A glutamate sits on a helix at one side of this binding site, lending a negative charge to a surface where valines and leucines are plentiful. It belongs to a RelE/ParE family toxin from a type II toxin-antitoxin system in Bacteroidota, and our binder is a nanobody.

Target sequence: MKRYTVVVSQTAERELSKLPARTVERIINVLKSLEQNPRPVSCRKLKGYKNLWRFRIGDYRVIYSIDDIILLVDVREAGHRKDIYNKL

Starting nanobody: QVQLQESGGGLVQPGGSLRLSCIASGRTDEIHIMGWFRQVPGKERTFVSGITRILGSTYYVNSVKGRFTISRDRAKNTVYLQMNSLKPEDTAVYYCAAYDPSLRLYYWGQGTQVTVSS

Predicted complex (target, then binder):
Amino acid sequence: MKRYTVVVSQTAERELSKLPARTVERIINVLKSLEQNPRPVSCRKLKGYKNLWRFRIGDYRVIYSIDDIILLVDVREAGHRKDIYNKL
Amino acid sequence: QVQLQESGGGLVQPGGSLRLSCIASGRTDEIHIMGWFRQVPGKERTFVSGITRILGSTYYVNSVKGRFTISRDRAKNTVYLQMNSLKPEDTAVYYCAAYDPSLRLYYWGQGTQVTVSS
Repeated sequence: MKRYTVVVSQTAERELSKLPARTVERIINVLKSLEQNPRPVSCRKLKGYKNLWRFRIGDYRVIYSIDDIILLVDVREAGHRKDIYNKL
Repeated sequence: QVQLQESGGGLVQPGGSLRLSCIASGRTDEIHIMGWFRQVPGKERTFVSGITRILGSTYYVNSVKGRFTISRDRAKNTVYLQMNSLKPEDTAVYYCAAYDPSLRLYYWGQGTQVTVSS
């Protein structure tokens, strides 16, 4: 079974820095798990976007893309559900 | 716009240890992965180990797992490769690398020689 490399974009990093510390810890744990399975049951593919996926932690959402050829997960956005889709 | 400077190479006996260091400077906030490649003369550079900037996830080629440990000091923009139980087949020039996946661009250091010989 292949292991994905999970990287966090500069935009997502800045967004994570604004979130409560406990929420960031929970997000980081899920991001680490994407290394083994980038499409967990709890994730959803975003309609209307090419190859964007999301998971949620409470009122927060994390959006990422998956490249199965190079085994890369790129975390694109993170933020409150009310704000996250405006950034796309 | 990223400069990488390696240090720590040298000559050791089989079974010995070395610690490589790589200091990054410049626009380091654009670097998402740092790590090490190695090159034997006449062959292409091959991946050895990498570490991601935010998650700190570590990656190793199978031949070095359990012997090499990559780590970082985020405050100093420095990545380390602790190499234990060195074998003659680890002999190579080791290059620090930094990768920006958005540009699909590698930055390289100058290289440091590691020689494992009786």

That glutamate is E13, and it begins in a salt bridge with the nanobody's R53. The nanobody's CDR2 also lies against target strand residues T5 to V8 and helix residues I28, L31 and E35, while CDR1 and CDR3 meet around the target's V7. Numbering runs sequentially along each chain, without an antibody scheme.

Every structure and outcome here comes from computer modelling, with nothing measured at the bench. Each round makes one replacement in the parent sequence, the best nanobody so far, and compares the two.

## Round 1: I54F

The nanobody's I54, in CDR2, rests against the target's V8 and E13. Does I54F help binding, hinder it, or do neither?

Prediction: It helps greatly, and F54 enters the parent sequence.

The ring keeps both contacts and reaches the target's L16 and I28, probably filling a hydrophobic hollow between strand and helices. Elsewhere, binder I33 gains target T5, binder L55 leaves I28, and binder D29 loses its hydrogen bond to target Q10.

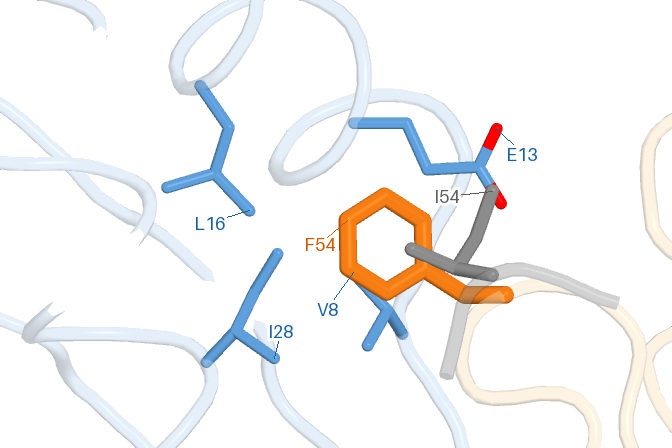
I54F with target V8, E13, L16 and I28; close-ups show the old side chain gray, the new one orange and target residues blue. Throughout, dashed lines are the polar contacts of just the one model drawn; the text goes by what most predictions agree on, which may be fewer bonds.

## Round 2: L103R

L103, in the nanobody's CDR3, has no lasting contact with the target. Is L103R an improvement?

Prediction: No, binding is neither better nor worse.

Arginine finds no steady partner either, which likely explains why the added charge matters so little. L103 stays.

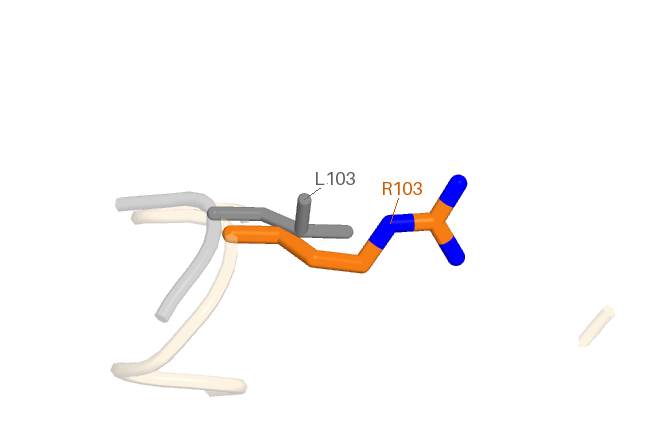
L103R, with no target residue close enough to draw.

## Round 3: F54L

The binder's F54 lies against target V8, E13, L16 and I28. Is complex formation favored or disfavored by F54L?

Prediction: Strongly disfavored, so F54 remains.

Leucine holds only V8 and E13, as isoleucine did, and the neighboring L55 returns to I28. Being hydrophobic is apparently not enough here: the side chain also needs the ring's reach.

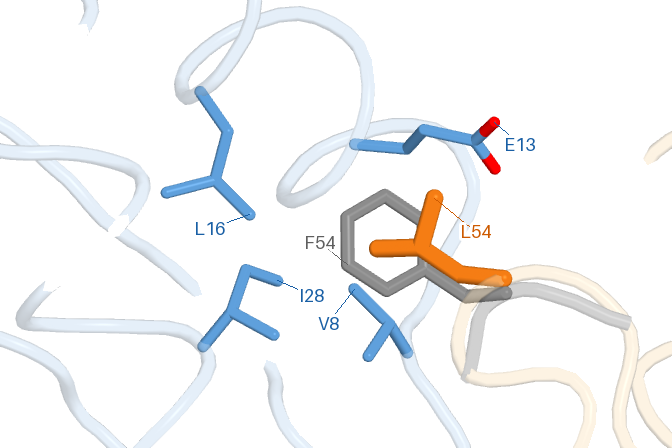
F54L with target V8, E13, L16 and I28.

## Round 4: T58P

T58, in CDR2, hydrogen-bonds to the target's R3 through its own backbone. Is T58P likely to make the nanobody stickier?

Prediction: No, likely less sticky. We keep T58.

The hydrogen bond survives, although binder P101 slips off target V7. Proline restricts the backbone and may distort a stretch that threonine suits well.

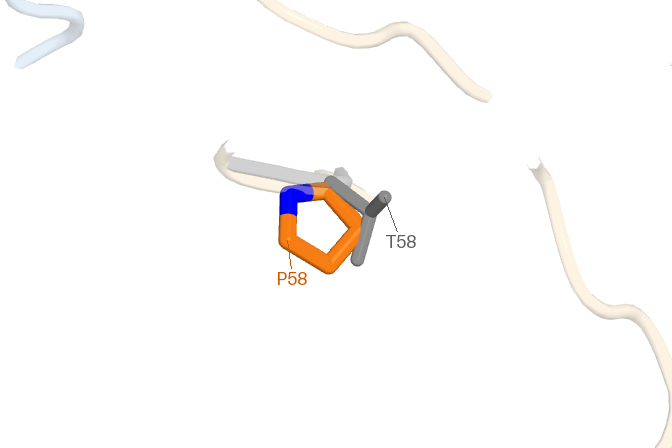
T58P, with no target residue near enough to show.

## Round 5: S102A

The CDR3 residue S102 makes no consistent contact with the toxin. Would an S102A variant lose its grip?

Prediction: No, its grip stays about the same.

Alanine also stays clear of the target, so the serine hydroxyl seems to contribute little. The parent sequence is unchanged.

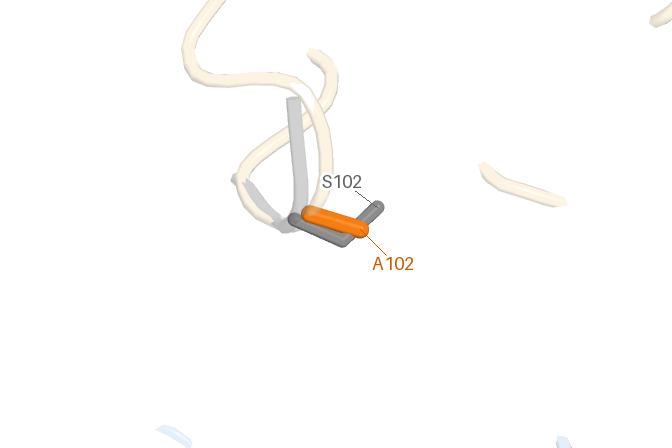
S102A, with no target residue within drawing range.

## Round 6: Y59L

Y59, in CDR2, leans on the target's R3 and T5 and hydrogen-bonds to the backbone of Y4. What is the verdict on Y59L: help, hindrance or neither?

Prediction: A major hindrance, and Y59 stays.

Leucine retains only T5. Tyrosine offers both a flat ring to pack against and a hydroxyl for hydrogen bonding, and losing the two together probably accounts for the drop.

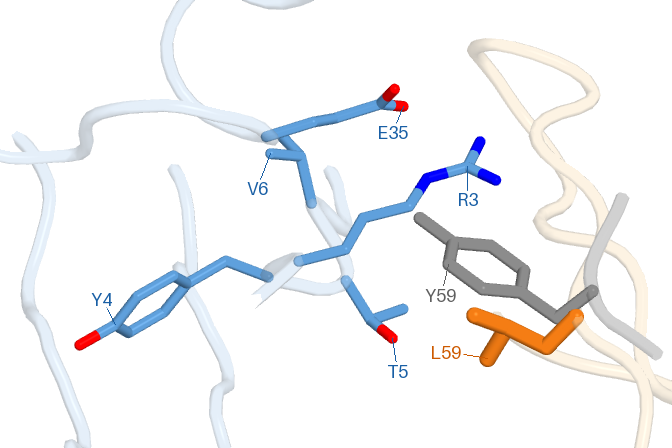
Y59L with target R3, Y4, T5, V6 and E35.

## Round 7: Y59A

The same tyrosine, with its contacts to target R3, Y4 and T5, now becomes alanine. Does Y59A improve binding?

Prediction: No, it is a step backward, and is set aside.

Alanine merely grazes R3, and binder P101 loses target V7. Both replacements suggest that the ring and hydroxyl matter, though the contacts do not explain why alanine costs less than leucine.

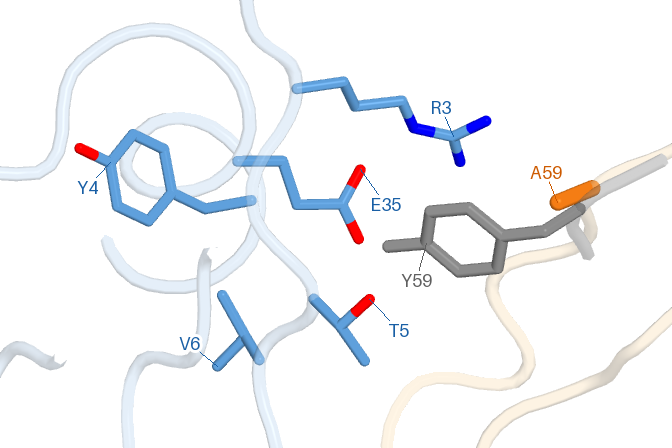
Y59A with target R3, Y4, T5, V6 and E35.

## Round 8: P101V

In CDR3, P101 sits against the target's V7. Does P101V favor or disfavor the complex?

Prediction: It favors it, and V101 joins F54 in the parent sequence.

In this model valine rests on target L72 instead of V7. Its branched side chain may fit this hydrophobic strand surface better, or removing proline may let the loop settle more comfortably.

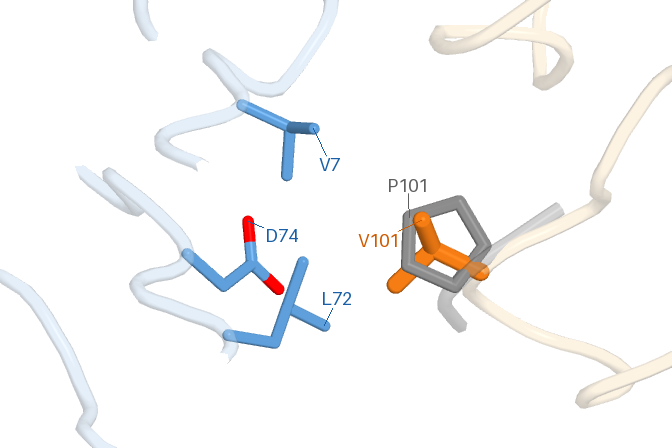
P101V with target V7, L72 and D74.

## Round 9: D29S

D29, in CDR1, currently just brushes the target's Q10. Should we expect D29S to be stickier?

Prediction: No, likely unchanged, so D29 is retained.

Serine is similarly loose against Q10, while binder V101 picks up target V7. With so little contact, the aspartate's charge seems dispensable.

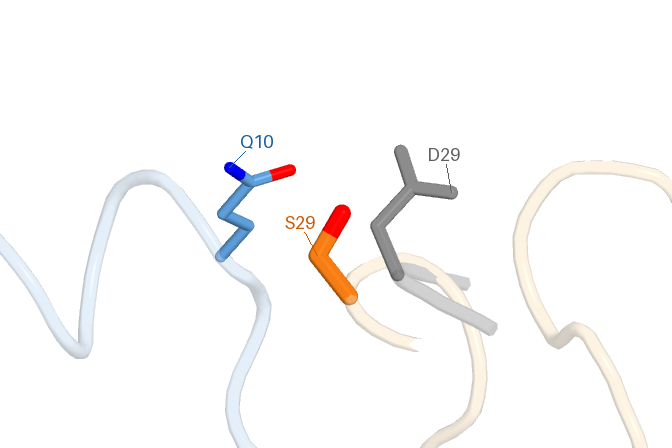
D29S with target Q10.

## Round 10: H32N

H32, also in CDR1, touches the target's V7 and S9 and hydrogen-bonds to the backbone of V8. Would H32N loosen the nanobody's hold?

Prediction: No, its hold tightens. N32 is carried forward.

Asparagine gives up S9 but keeps V7 and the hydrogen bond. Binder D29 regains its bond to target Q10, and V101 contacts V7. A smaller side chain may let the loops sit closer to the target strand.

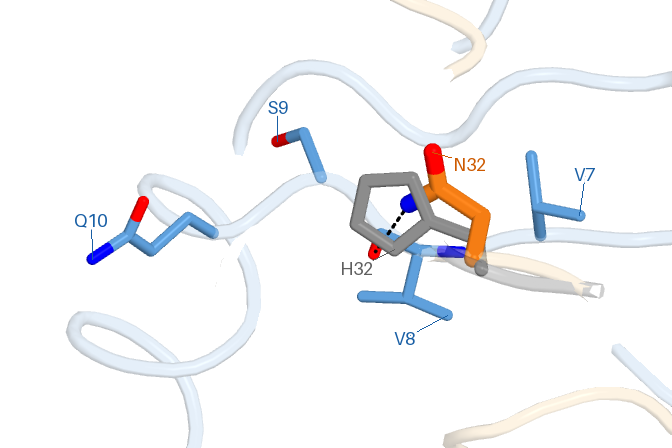
H32N with target V7, V8, S9 and Q10.

## Round 11: D29S

With N32 in place, the binder's D29 hydrogen-bonds to target Q10. In this setting, is D29S a help, a hindrance or neither?

Prediction: Neither, really, and D29 stays.

Serine bonds to Q10 too, so either small polar residue appears adequate. Binder N32 loses its hydrogen bond to the target's V8 backbone at no evident cost.

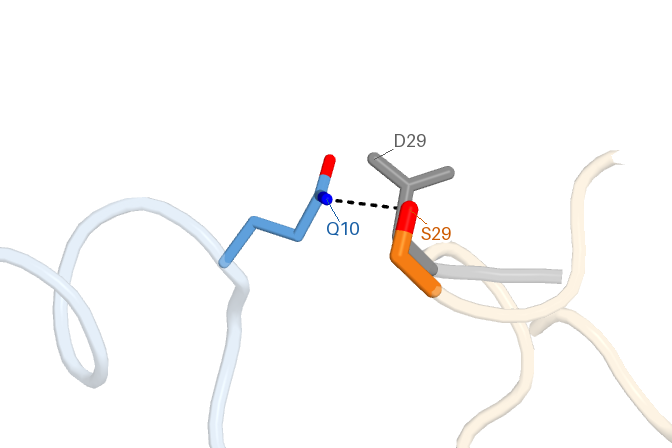
D29S with target Q10, in the N32 background.

## Round 12: S57K

S57, in CDR2, hydrogen-bonds to E35 on a target helix. Does S57K make a better binder?

Prediction: No, a far worse one. We keep S57.

The model cannot place this variant on the target with confidence, so there are no new contacts to read. Lysine might have paired with E35, but perhaps it is too long for the space, or is repelled by the target's nearby R3.

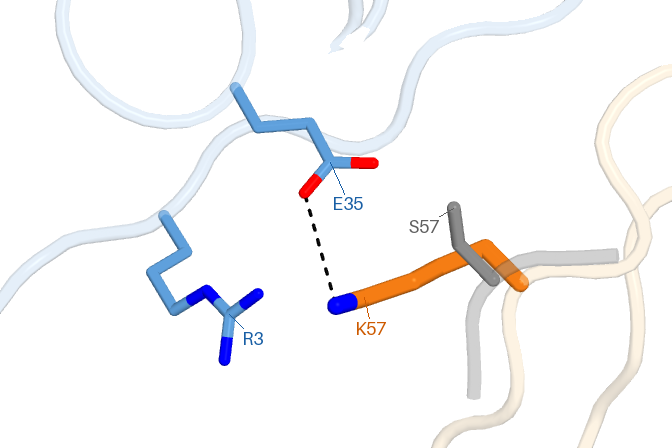
S57K with target R3 and E35.

## Round 13: R53H

The binder's R53, in CDR2, forms the salt bridge with target E13. Is complex formation favored or disfavored by R53H?

Prediction: Neither; it is essentially unaffected, and R53 remains.

Histidine hardly reaches E13, but the nanobody's framework residue R74 forms a salt bridge with it instead. That second arginine may make up for the loss.

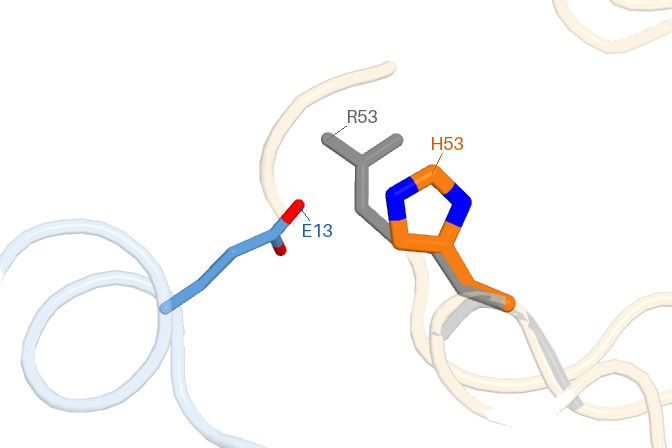
R53H with target E13.

## Round 14: V101E

The binder's V101 now lies against target V7, L72 and D74. Is V101E likely to add stickiness?

Prediction: No, likely no change. V101 stays.

Glutamate keeps all three contacts, despite bringing its negative charge close to D74. Its carbon stem may supply the packing while the charged tip stays partly in water.

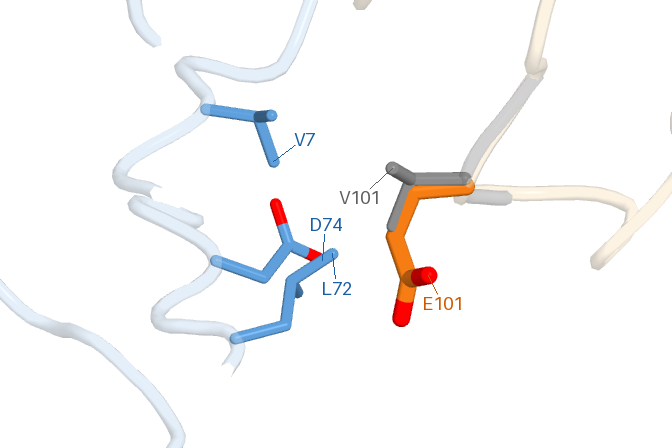
V101E with target V7, L72 and D74.

## Round 15: T58W

The binder's T58 still meets target R3 through a backbone hydrogen bond. Would the nanobody lose grip with T58W?

Prediction: Yes, its grip loosens, so T58 is kept.

As with proline, the bond persists, and the contacts do not explain the decline. Threonine's compact, branched shape may support the local backbone better than either replacement.

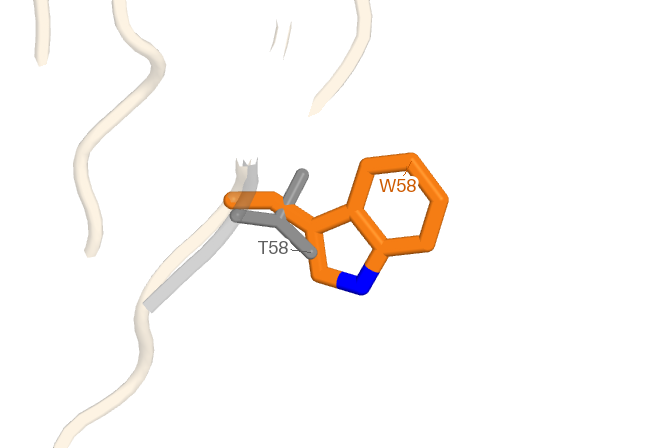
T58W, with no target residue close enough to appear.

## Round 16: Y99F

Y99, in CDR3, has no stable contact with the toxin. Does Y99F help, hinder or do neither?

Prediction: Neither, and the parent sequence keeps Y99.

Phenylalanine makes no lasting contact either, so the hydroxyl seems unimportant. Binder N32 again drops its bond to the target's V8 backbone.

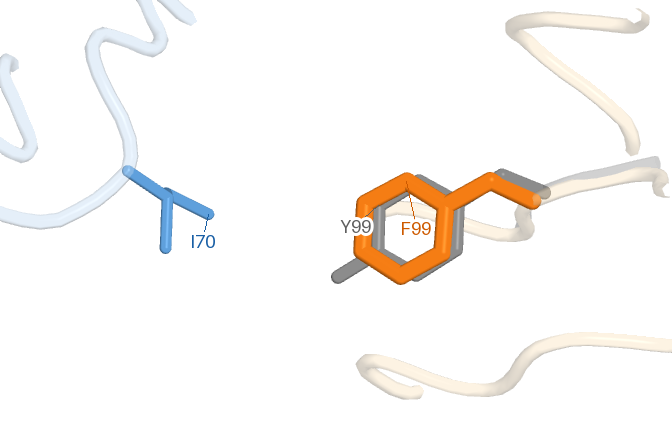
Y99F with target I70.

## Round 17: N32V

The binder's N32 touches target V7 and hydrogen-bonds to the backbone of V8. Does N32V represent an improvement?

Prediction: No, it is about level, and N32 stays.

Valine keeps V7 but loses the hydrogen bond. Binder D29 now touches target Q10 without bonding, and V101 leaves target V7 and L72. Since valine still matches asparagine, compact size may matter more here than polarity.

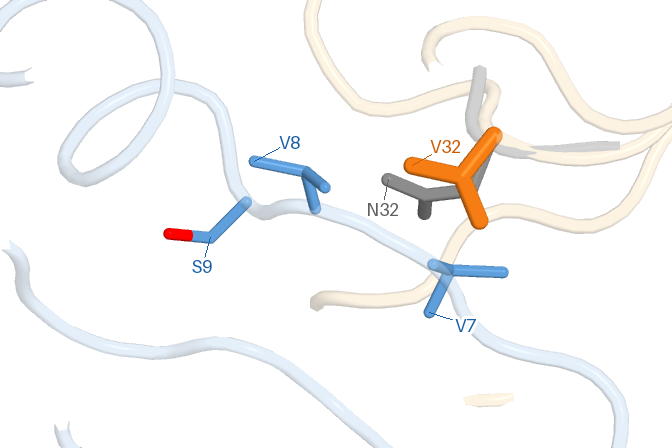
N32V with target V7, V8 and S9.

## Round 18: R53Y

We return to the binder's R53 and its salt bridge with target E13. Does R53Y favor or disfavor the complex?

Prediction: It disfavors it. R53 is retained.

Tyrosine only skims E13, and binder R74 takes over the salt bridge, just as with histidine. This time binder L55 also loses target K32, hinting that the larger ring disturbs CDR2.

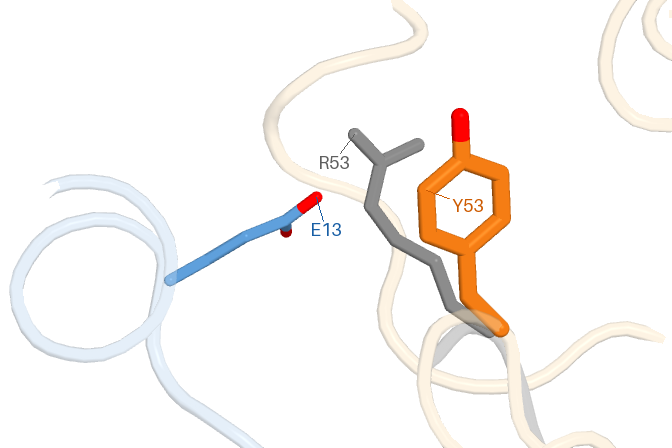
R53Y with target E13.

## Round 19: F54R

The binder's F54 continues to rest on target V8, E13, L16 and I28. Is F54R likely to make the nanobody stickier?

Prediction: No, likely far less sticky. F54 stays.

No reliable binding arrangement emerges. Although E13 is close, arginine would have to put its charge among hydrophobic side chains, which is probably costly.

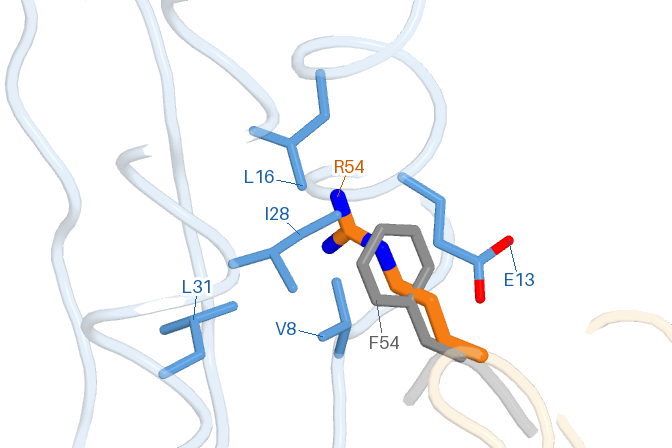
F54R laid onto the parent's pose, with target V8, E13, L16, I28 and L31.

## The resulting nanobody

The best design carries H32N/I54F/P101V. It is predicted to bind far better than the starting nanobody, with a confidently modelled interface.

Final sequence: QVQLQESGGGLVQPGGSLRLSCIASGRTDEINIMGWFRQVPGKERTFVSGITRFLGSTYYVNSVKGRFTISRDRAKNTVYLQMNSLKPEDTAVYYCAAYDVSLRLYYWGQGTQVTVSS

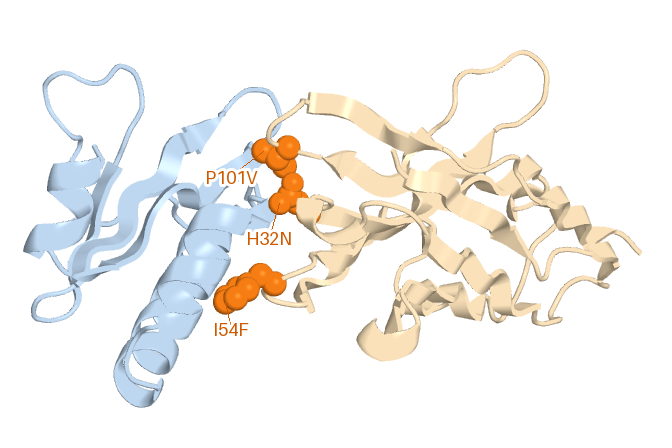
The final complex, with the target pale blue, the binder pale orange and side chains that differ from the start as orange spheres.

## What this target wants

The predictions favor an interface built around CDR2. Binder position 54 wants phenylalanine, which spans target V8, E13, L16 and I28. Position 59 wants tyrosine, packing along target R3 to T5 and bonding to the Y4 backbone. Between them, the models prefer a small serine at 57, facing target E35, and threonine at 58. Binder L55, against target V6, L31 and K32, and I33, against T5 and V7, add packing but were never varied.

Around the target's V7, the predictions favor a compact residue at binder position 32, asparagine or valine, and valine over proline at 101, where glutamate does about as well. Target E13 pairs with an arginine, either R53 or, when histidine takes that place, R74. Binder positions 29, 99, 102 and 103 tolerate the replacements tried.

The choices to avoid, on these predictions, are a smaller aliphatic residue or arginine at 54, leucine or alanine at 59, lysine at 57, proline or tryptophan at 58, and tyrosine at 53. Both attempts to put a new positive charge near a target glutamate fare poorly, suggesting that fit comes before charge on this surface.